# A nanobody against an OmpA family protein from Ornithobacterium rhinotracheale

The surface this nanobody covered was a largely nonpolar patch where a helix meets neighbouring strands and loops, with arginines along one edge. It belongs to an OmpA family protein from Ornithobacterium rhinotracheale, and the sequence may represent just one domain. All structures and effects on binding described here were computed, and none was tested experimentally.

Target sequence: MKLGGYTDNAGSQEVNQPLSNERAQTAMKTMVSLGLKKDRVSAEGYGAAHFVCATNDTPACMAQNRRVDLRVVEK

Starting nanobody (VHH): QVQLQESGGGLVQAGGSLRLSCAASGITISGYFTAWYRQTPGKQRERIAIIIDPGITVYVDSVKGRFTISRDDAKNTMYLQMNSLIPEDTAVYYCNLLRLGAYGPEEFWGRGTQVTVSS

Residues are numbered sequentially along each chain, without an antibody numbering scheme. Mutations always refer to the binder. Each variant was made from, and compared with, the best design up to that point, called the template.

In the starting model, the binder's F33 (CDR1), I50 and I52 (CDR2), and L98 and L100 (CDR3) covered the patch around target M31 and L34. Framework R47 hydrogen-bonded to the backbone of target S33, and the backbone of CDR3 residue A102 to target R23.

## 1. I56F, L100N, A102W and G104H

With I56F in CDR2 and L100N, A102W and G104H in CDR3, predicted affinity decreased sharply. L100 had rested against target A27, T30, M31 and V68, and A102 against R23 and R66, while I56 and G104 made only light contacts. The variant could not be placed reliably, leaving its contacts unknown. A polar asparagine plausibly suited the nonpolar patch poorly, though the three enlarged side chains may also have contributed.

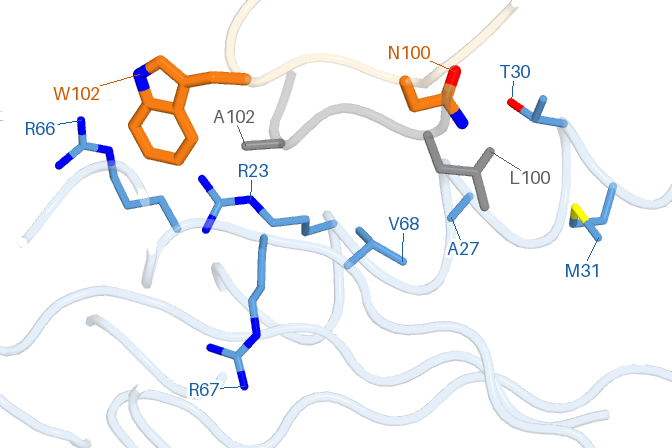
L100N and A102W laid onto the template's pose near target R23, M31, R66 and V68, with old side chains gray, new ones orange and target residues blue. Throughout, dashed lines are the polar contacts of just the one model drawn; the discussion ignores those that don't recur across predictions.

## 2. F33L and A102Y

F33L with A102Y was inferior by the score. The ring of F33 had spanned target M31, L34 and L70. Leucine keeps the hydrophobic character but may cover less of that surface, and tyrosine could crowd the target arginines beside position 102. The model gave no dependable pose to check either idea.

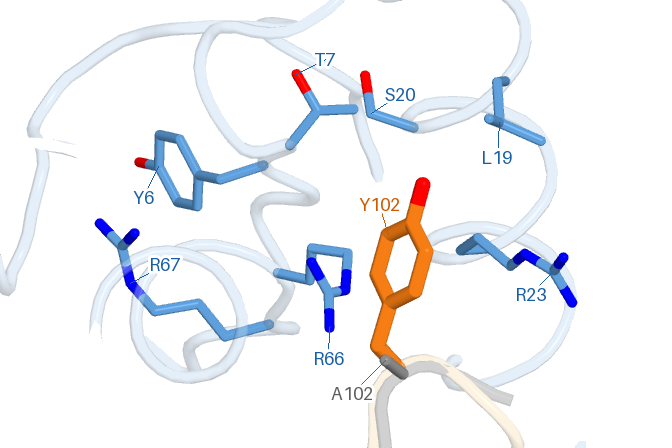
A102Y with target Y6, R23, R66 and R67.

## 3. F33M and A102E

The modelled interface deteriorated with F33M and A102E. Flexible methionine replaced the ring lying on target M31, L34 and L70, and glutamate brought a negative charge to the position beside R23 and R66. Any attraction to those arginines was apparently not enough to offset the costs, and the binding geometry was uncertain.

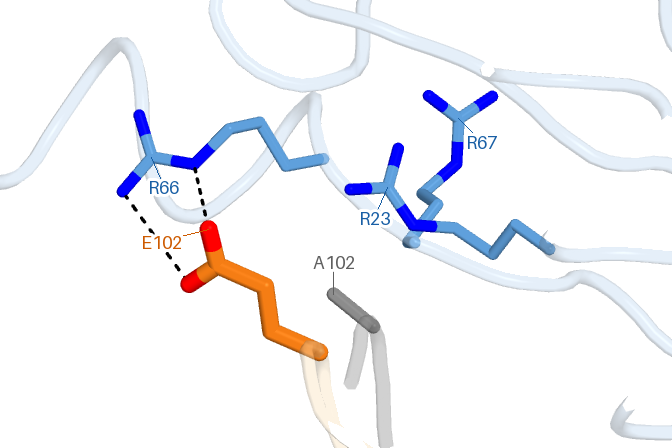
A102E with target R23, R66 and R67.

## 4. G101P and P105G

G101P and P105G, both in CDR3, made the nanobody far less likely to bind, by the model. G101 had only brushed target V68, and P105 target T30, so these contacts explain little. Proline restricts the backbone and glycine frees it, so the exchange may have reshaped the loop, although no reliable complex emerged.

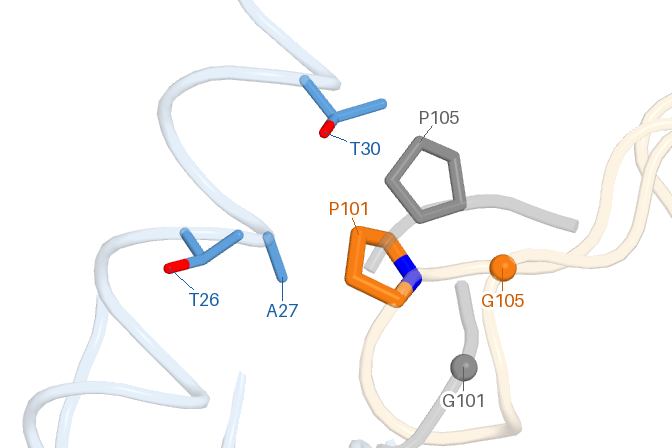
G101P and P105G laid onto the template's pose near target T26, A27 and T30.

## 5. L100T and G101Y

Combining L100T with G101Y decreased predicted affinity greatly and left the pose unresolved. Threonine is shorter and more polar than leucine, and probably could not fill the space among target A27, T30, M31 and V68. The neighbouring tyrosine also added considerable bulk where glycine had skimmed V68.

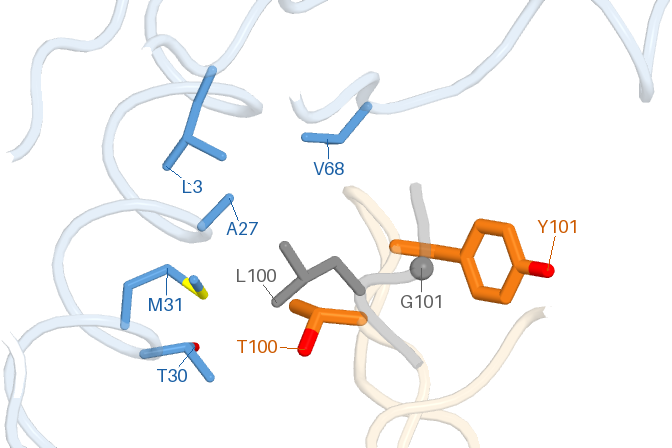
L100T and G101Y laid onto the template's pose near target A27, T30, M31 and V68.

## 6. I56P and L98Q

The variant carrying I56P and L98Q was far inferior by the score. L98 had lain against target L34, a nonpolar partner ill suited to glutamine's amide. I56 had only grazed target M1 and L36, but proline could have distorted CDR2. With no trustworthy pose, both explanations remained inferences.

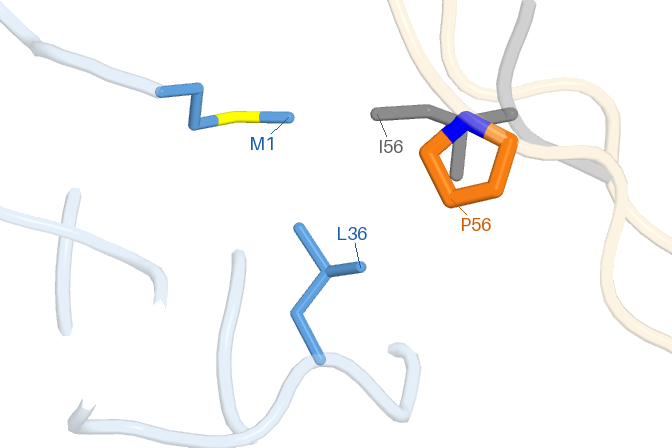
I56P laid onto the template's pose near target M1 and L36.

## 7. D53F, I56V, A102K and P105L

D53F and I56V in CDR2, together with A102K and P105L in CDR3, left the binder less likely to bind, by the model. D53 had sat lightly against target L70 and V72, and I56 and P105 were similarly peripheral. Lysine at 102 might have been repelled by target R23 and R66, but the placement was uncertain and no mutation could be singled out.

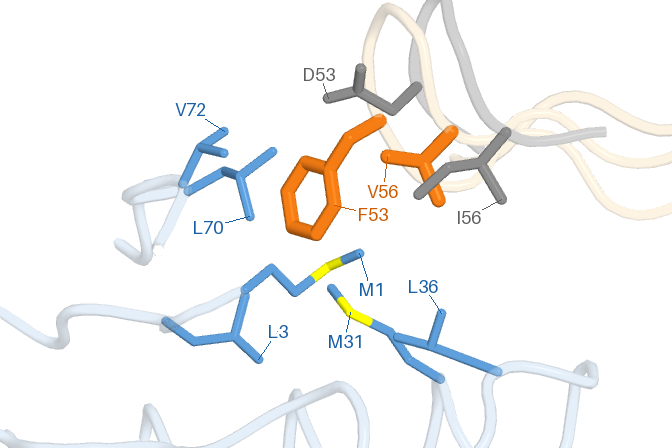
D53F and I56V with target M1, L36, L70 and V72.

## 8. F33P and L100V

F33P and L100V caused the modelled interface to deteriorate severely. Both original side chains had contacted target M31, with F33 also reaching L34 and L70. The model could not settle on a pose. Smaller replacements probably stripped hydrophobic coverage from the centre of the site, and proline may also have bent CDR1.

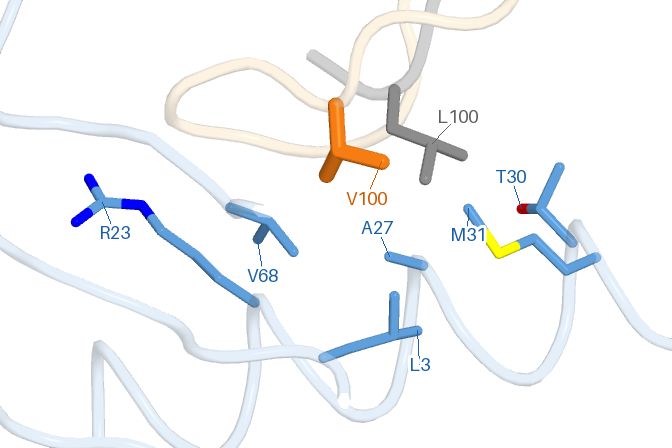
L100V with target A27, T30, M31 and V68.

## 9. V58I and Y103D

Predicted affinity increased with V58I in CDR2 and Y103D in CDR3, and this variant became the template. V58 had hardly reached target L34, whereas I58, one carbon larger, settled against G35 and L36. Y103 had grazed target R23 and R66, and D103 kept only a faint contact with R23. Better nonpolar packing and a negative charge near the arginines could each have helped, but they were not tested separately.

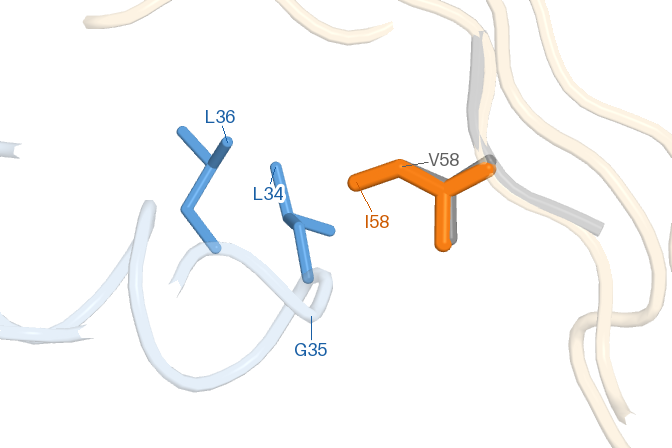
V58I with target L34, G35 and L36.

## 10. Y32F and G55S

Y32F in CDR1 and G55S in CDR2 left predicted affinity essentially unchanged, and the template was kept. Position 32 had no lasting contact with the target as either residue. Serine at 55 gained only a glancing contact with target V72, consistent with the lack of a clear effect.

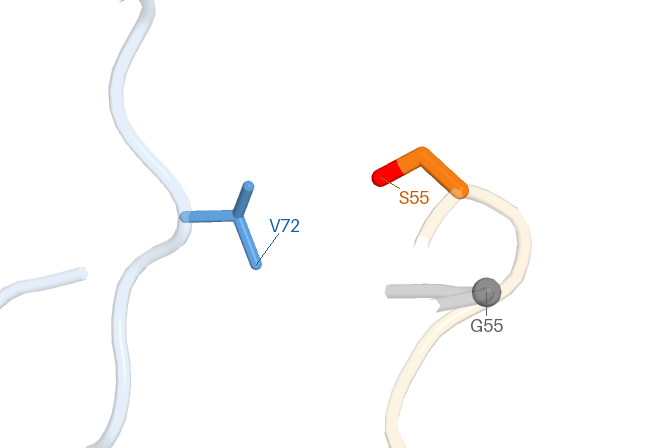
G55S with target V72.

## 11. G55S and P105Y

Paired with P105Y, G55S gave a variant that was far inferior by the score. In the template, P105 leaned on target T30 and G55 stood clear of the target. Since G55S had been tolerated in variant 10, suspicion fell on how this CDR3 accommodated tyrosine, but there was no reliable pose to show a cause.

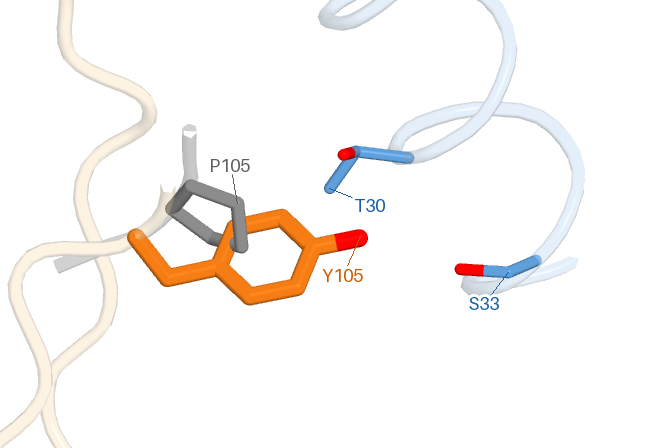
P105Y laid onto the template's pose near target T30 and S33.

## 12. I50M, I56L, L100Y and A102S

A steep decrease in predicted affinity followed I50M, I56L, L100Y and A102S, and the complex was poorly defined. I50 had contacted target L34, and L100 the patch around M31. The other mutations were fairly conservative, so a tyrosine too large for leucine's space was one plausible cause.

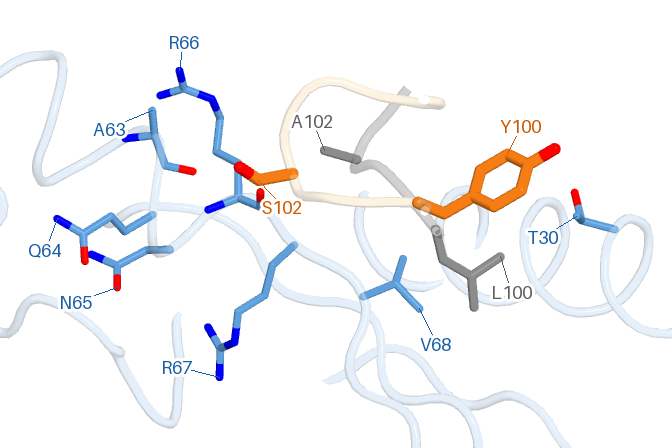
L100Y and A102S laid onto the template's pose near target T30, R66, R67 and V68.

## 13. P54G, I56L, I58P and L98R

By the model, P54G, I56L, I58P and L98R made binding much less likely, with no convincing placement. P54 had rested on target V72, I58 on G35 and L36, and L98 on L34. Removing one proline and adding another may have altered CDR2, while arginine put a charge where a nonpolar contact had been.

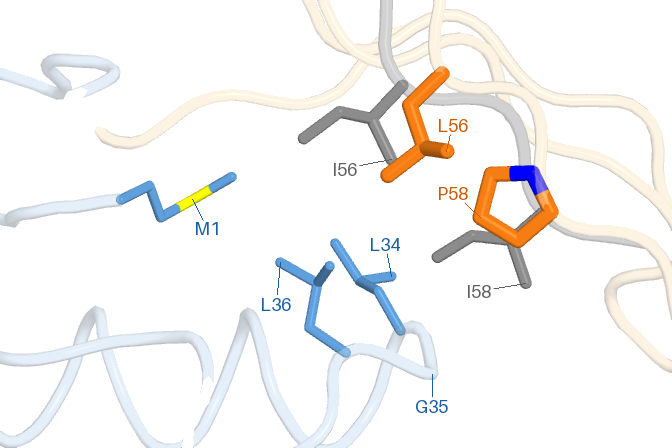
I58P and I56L laid onto the template's pose near target M1, L34, G35 and L36.

## 14. F33Y, I56M, I58F and G104N

The modelled interface deteriorated greatly with F33Y, I56M, I58F and G104N. Tyrosine added a hydroxyl to the ring facing target M31, L34 and L70, and phenylalanine may have been too bulky beside G35 and L36. I56 and G104 had made only marginal contacts. The uncertain pose left the cause open.

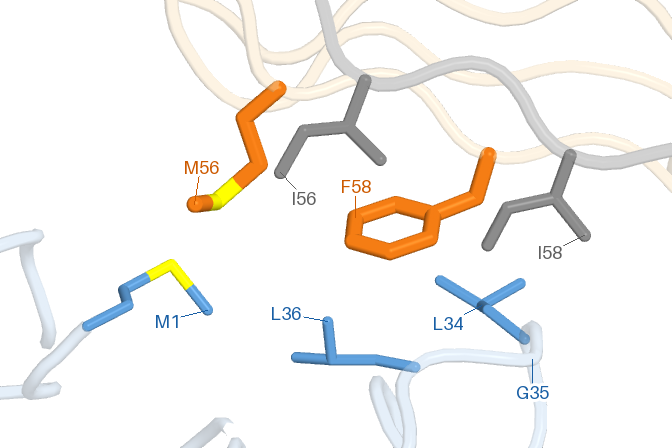
I58F and I56M with target M1, L34, G35 and L36.

## 15. G31N, T34V, D53T and G55S

G31N and T34V in CDR1, with D53T and G55S in CDR2, were superior by the score and formed the next template. D53 had just touched target L70, whereas T53 sat against V72. An uncharged side chain with a methyl group plausibly suited this nonpolar edge better. Binder positions 31, 34 and 55 made no steady contact before or after, though indirect effects could not be excluded.

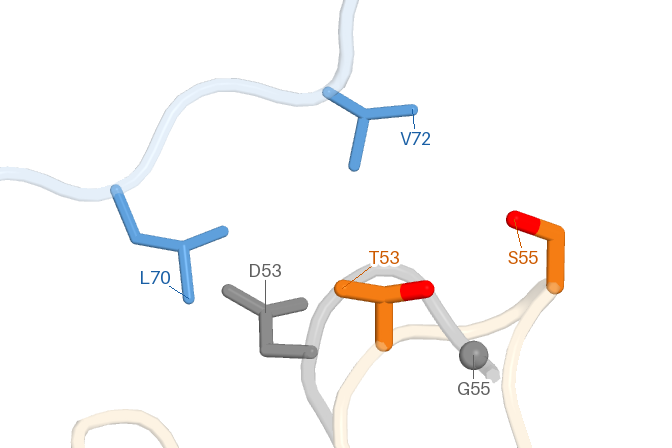
D53T and G55S with target L70 and V72.

## 16. F33W and I56W

Two tryptophans, F33W and I56W, decreased predicted affinity sharply. F33 had already fitted against target M31, L34 and L70, and I56 had skirted M1 and L36. The larger rings may have overcrowded these sites, though the model offered no firm arrangement.

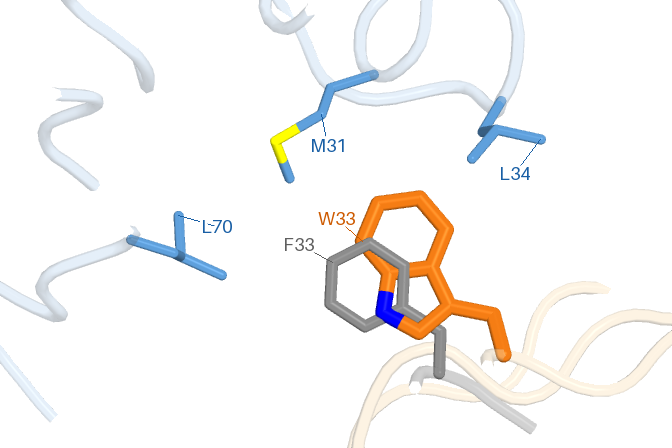
F33W with target M31, L34 and L70.

## 17. I50R, I58R, A102R and D103L

With I50R, I58R, A102R and D103L, the nanobody was far less likely to bind, by the model, and its position was unclear. Arginines replaced the isoleucines contacting target L34 and G35. Near target R23 and R66, the binder gained a positive charge and lost a negative one. Both changes in chemistry looked mismatched to the surface.

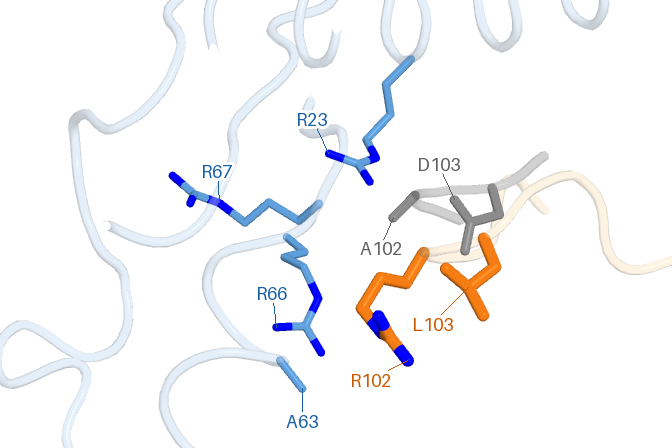
A102R and D103L with target R23, R66 and R67.

## 18. G101V and P105Y

G101V and P105Y improved the modelled interface, and both were kept. Y105 lay against target T30, which P105 had only grazed in this template, and V101 retained a light contact with V68. D103 gained a salt bridge to target R23, while A102 lost its backbone hydrogen bond to that residue, suggesting a shift in CDR3. P105Y had fared badly in variant 11, so its effect apparently depended on V101 or on the mutations adopted in between.

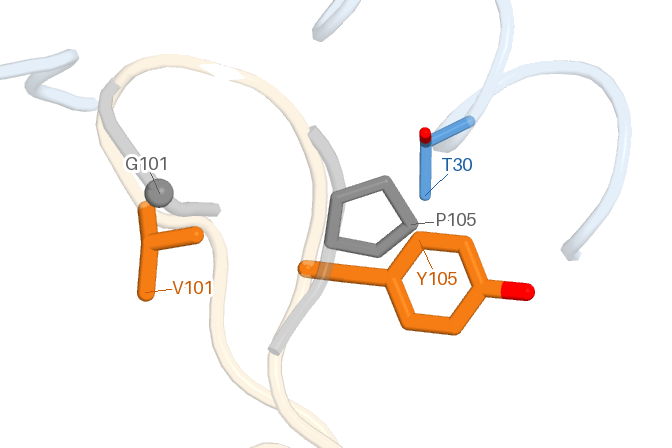
P105Y and G101V with target T30.

## The final design

Variant 18 was the best design overall, carrying G31N, T34V, D53T, G55S, V58I, G101V, Y103D and P105Y. It was far superior to the start by the score, although confidence in its predicted interface was only moderate.

Final sequence: QVQLQESGGGLVQAGGSLRLSCAASGITISNYFVAWYRQTPGKQRERIAIIITPSITIYVDSVKGRFTISRDDAKNTMYLQMNSLIPEDTAVYYCNLLRLVADGYEEFWGRGTQVTVSS

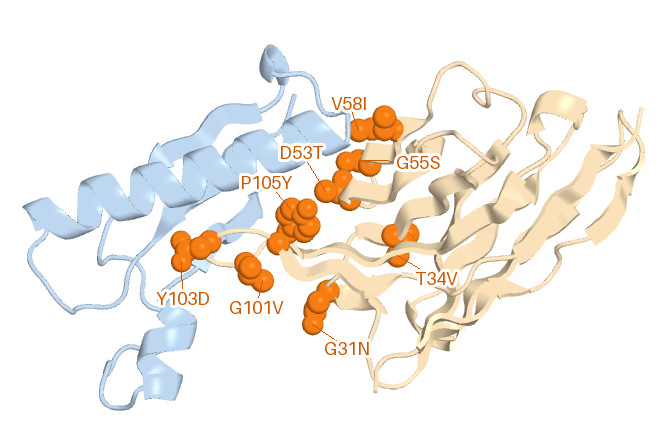
The final complex, with the target pale blue, the binder pale orange and side chains differing from the start as orange spheres.

## What the target wants from a binder

The predictions favored a hydrophobic core over target M31 and L34: an aromatic F33 and aliphatic I50, I52, L98 and L100, flanked by R47 hydrogen-bonding to the target backbone at S33 and L34. Every variant that altered F33, I50, L98 or L100 fared worse, although each carried several mutations.

Around the rim, they favored isoleucine at 58 against target G35 and L36, uncharged threonine at 53 against V72, and tyrosine at 105 against T30 when accompanied by V101 and the earlier mutations. At the edge formed by target R23 and R66, they favored a small alanine at 102 and an acidic residue at 103.

The predictions argued against polar, charged or resized side chains in the core, positive charge facing the target's arginines, and new prolines in the binding loops.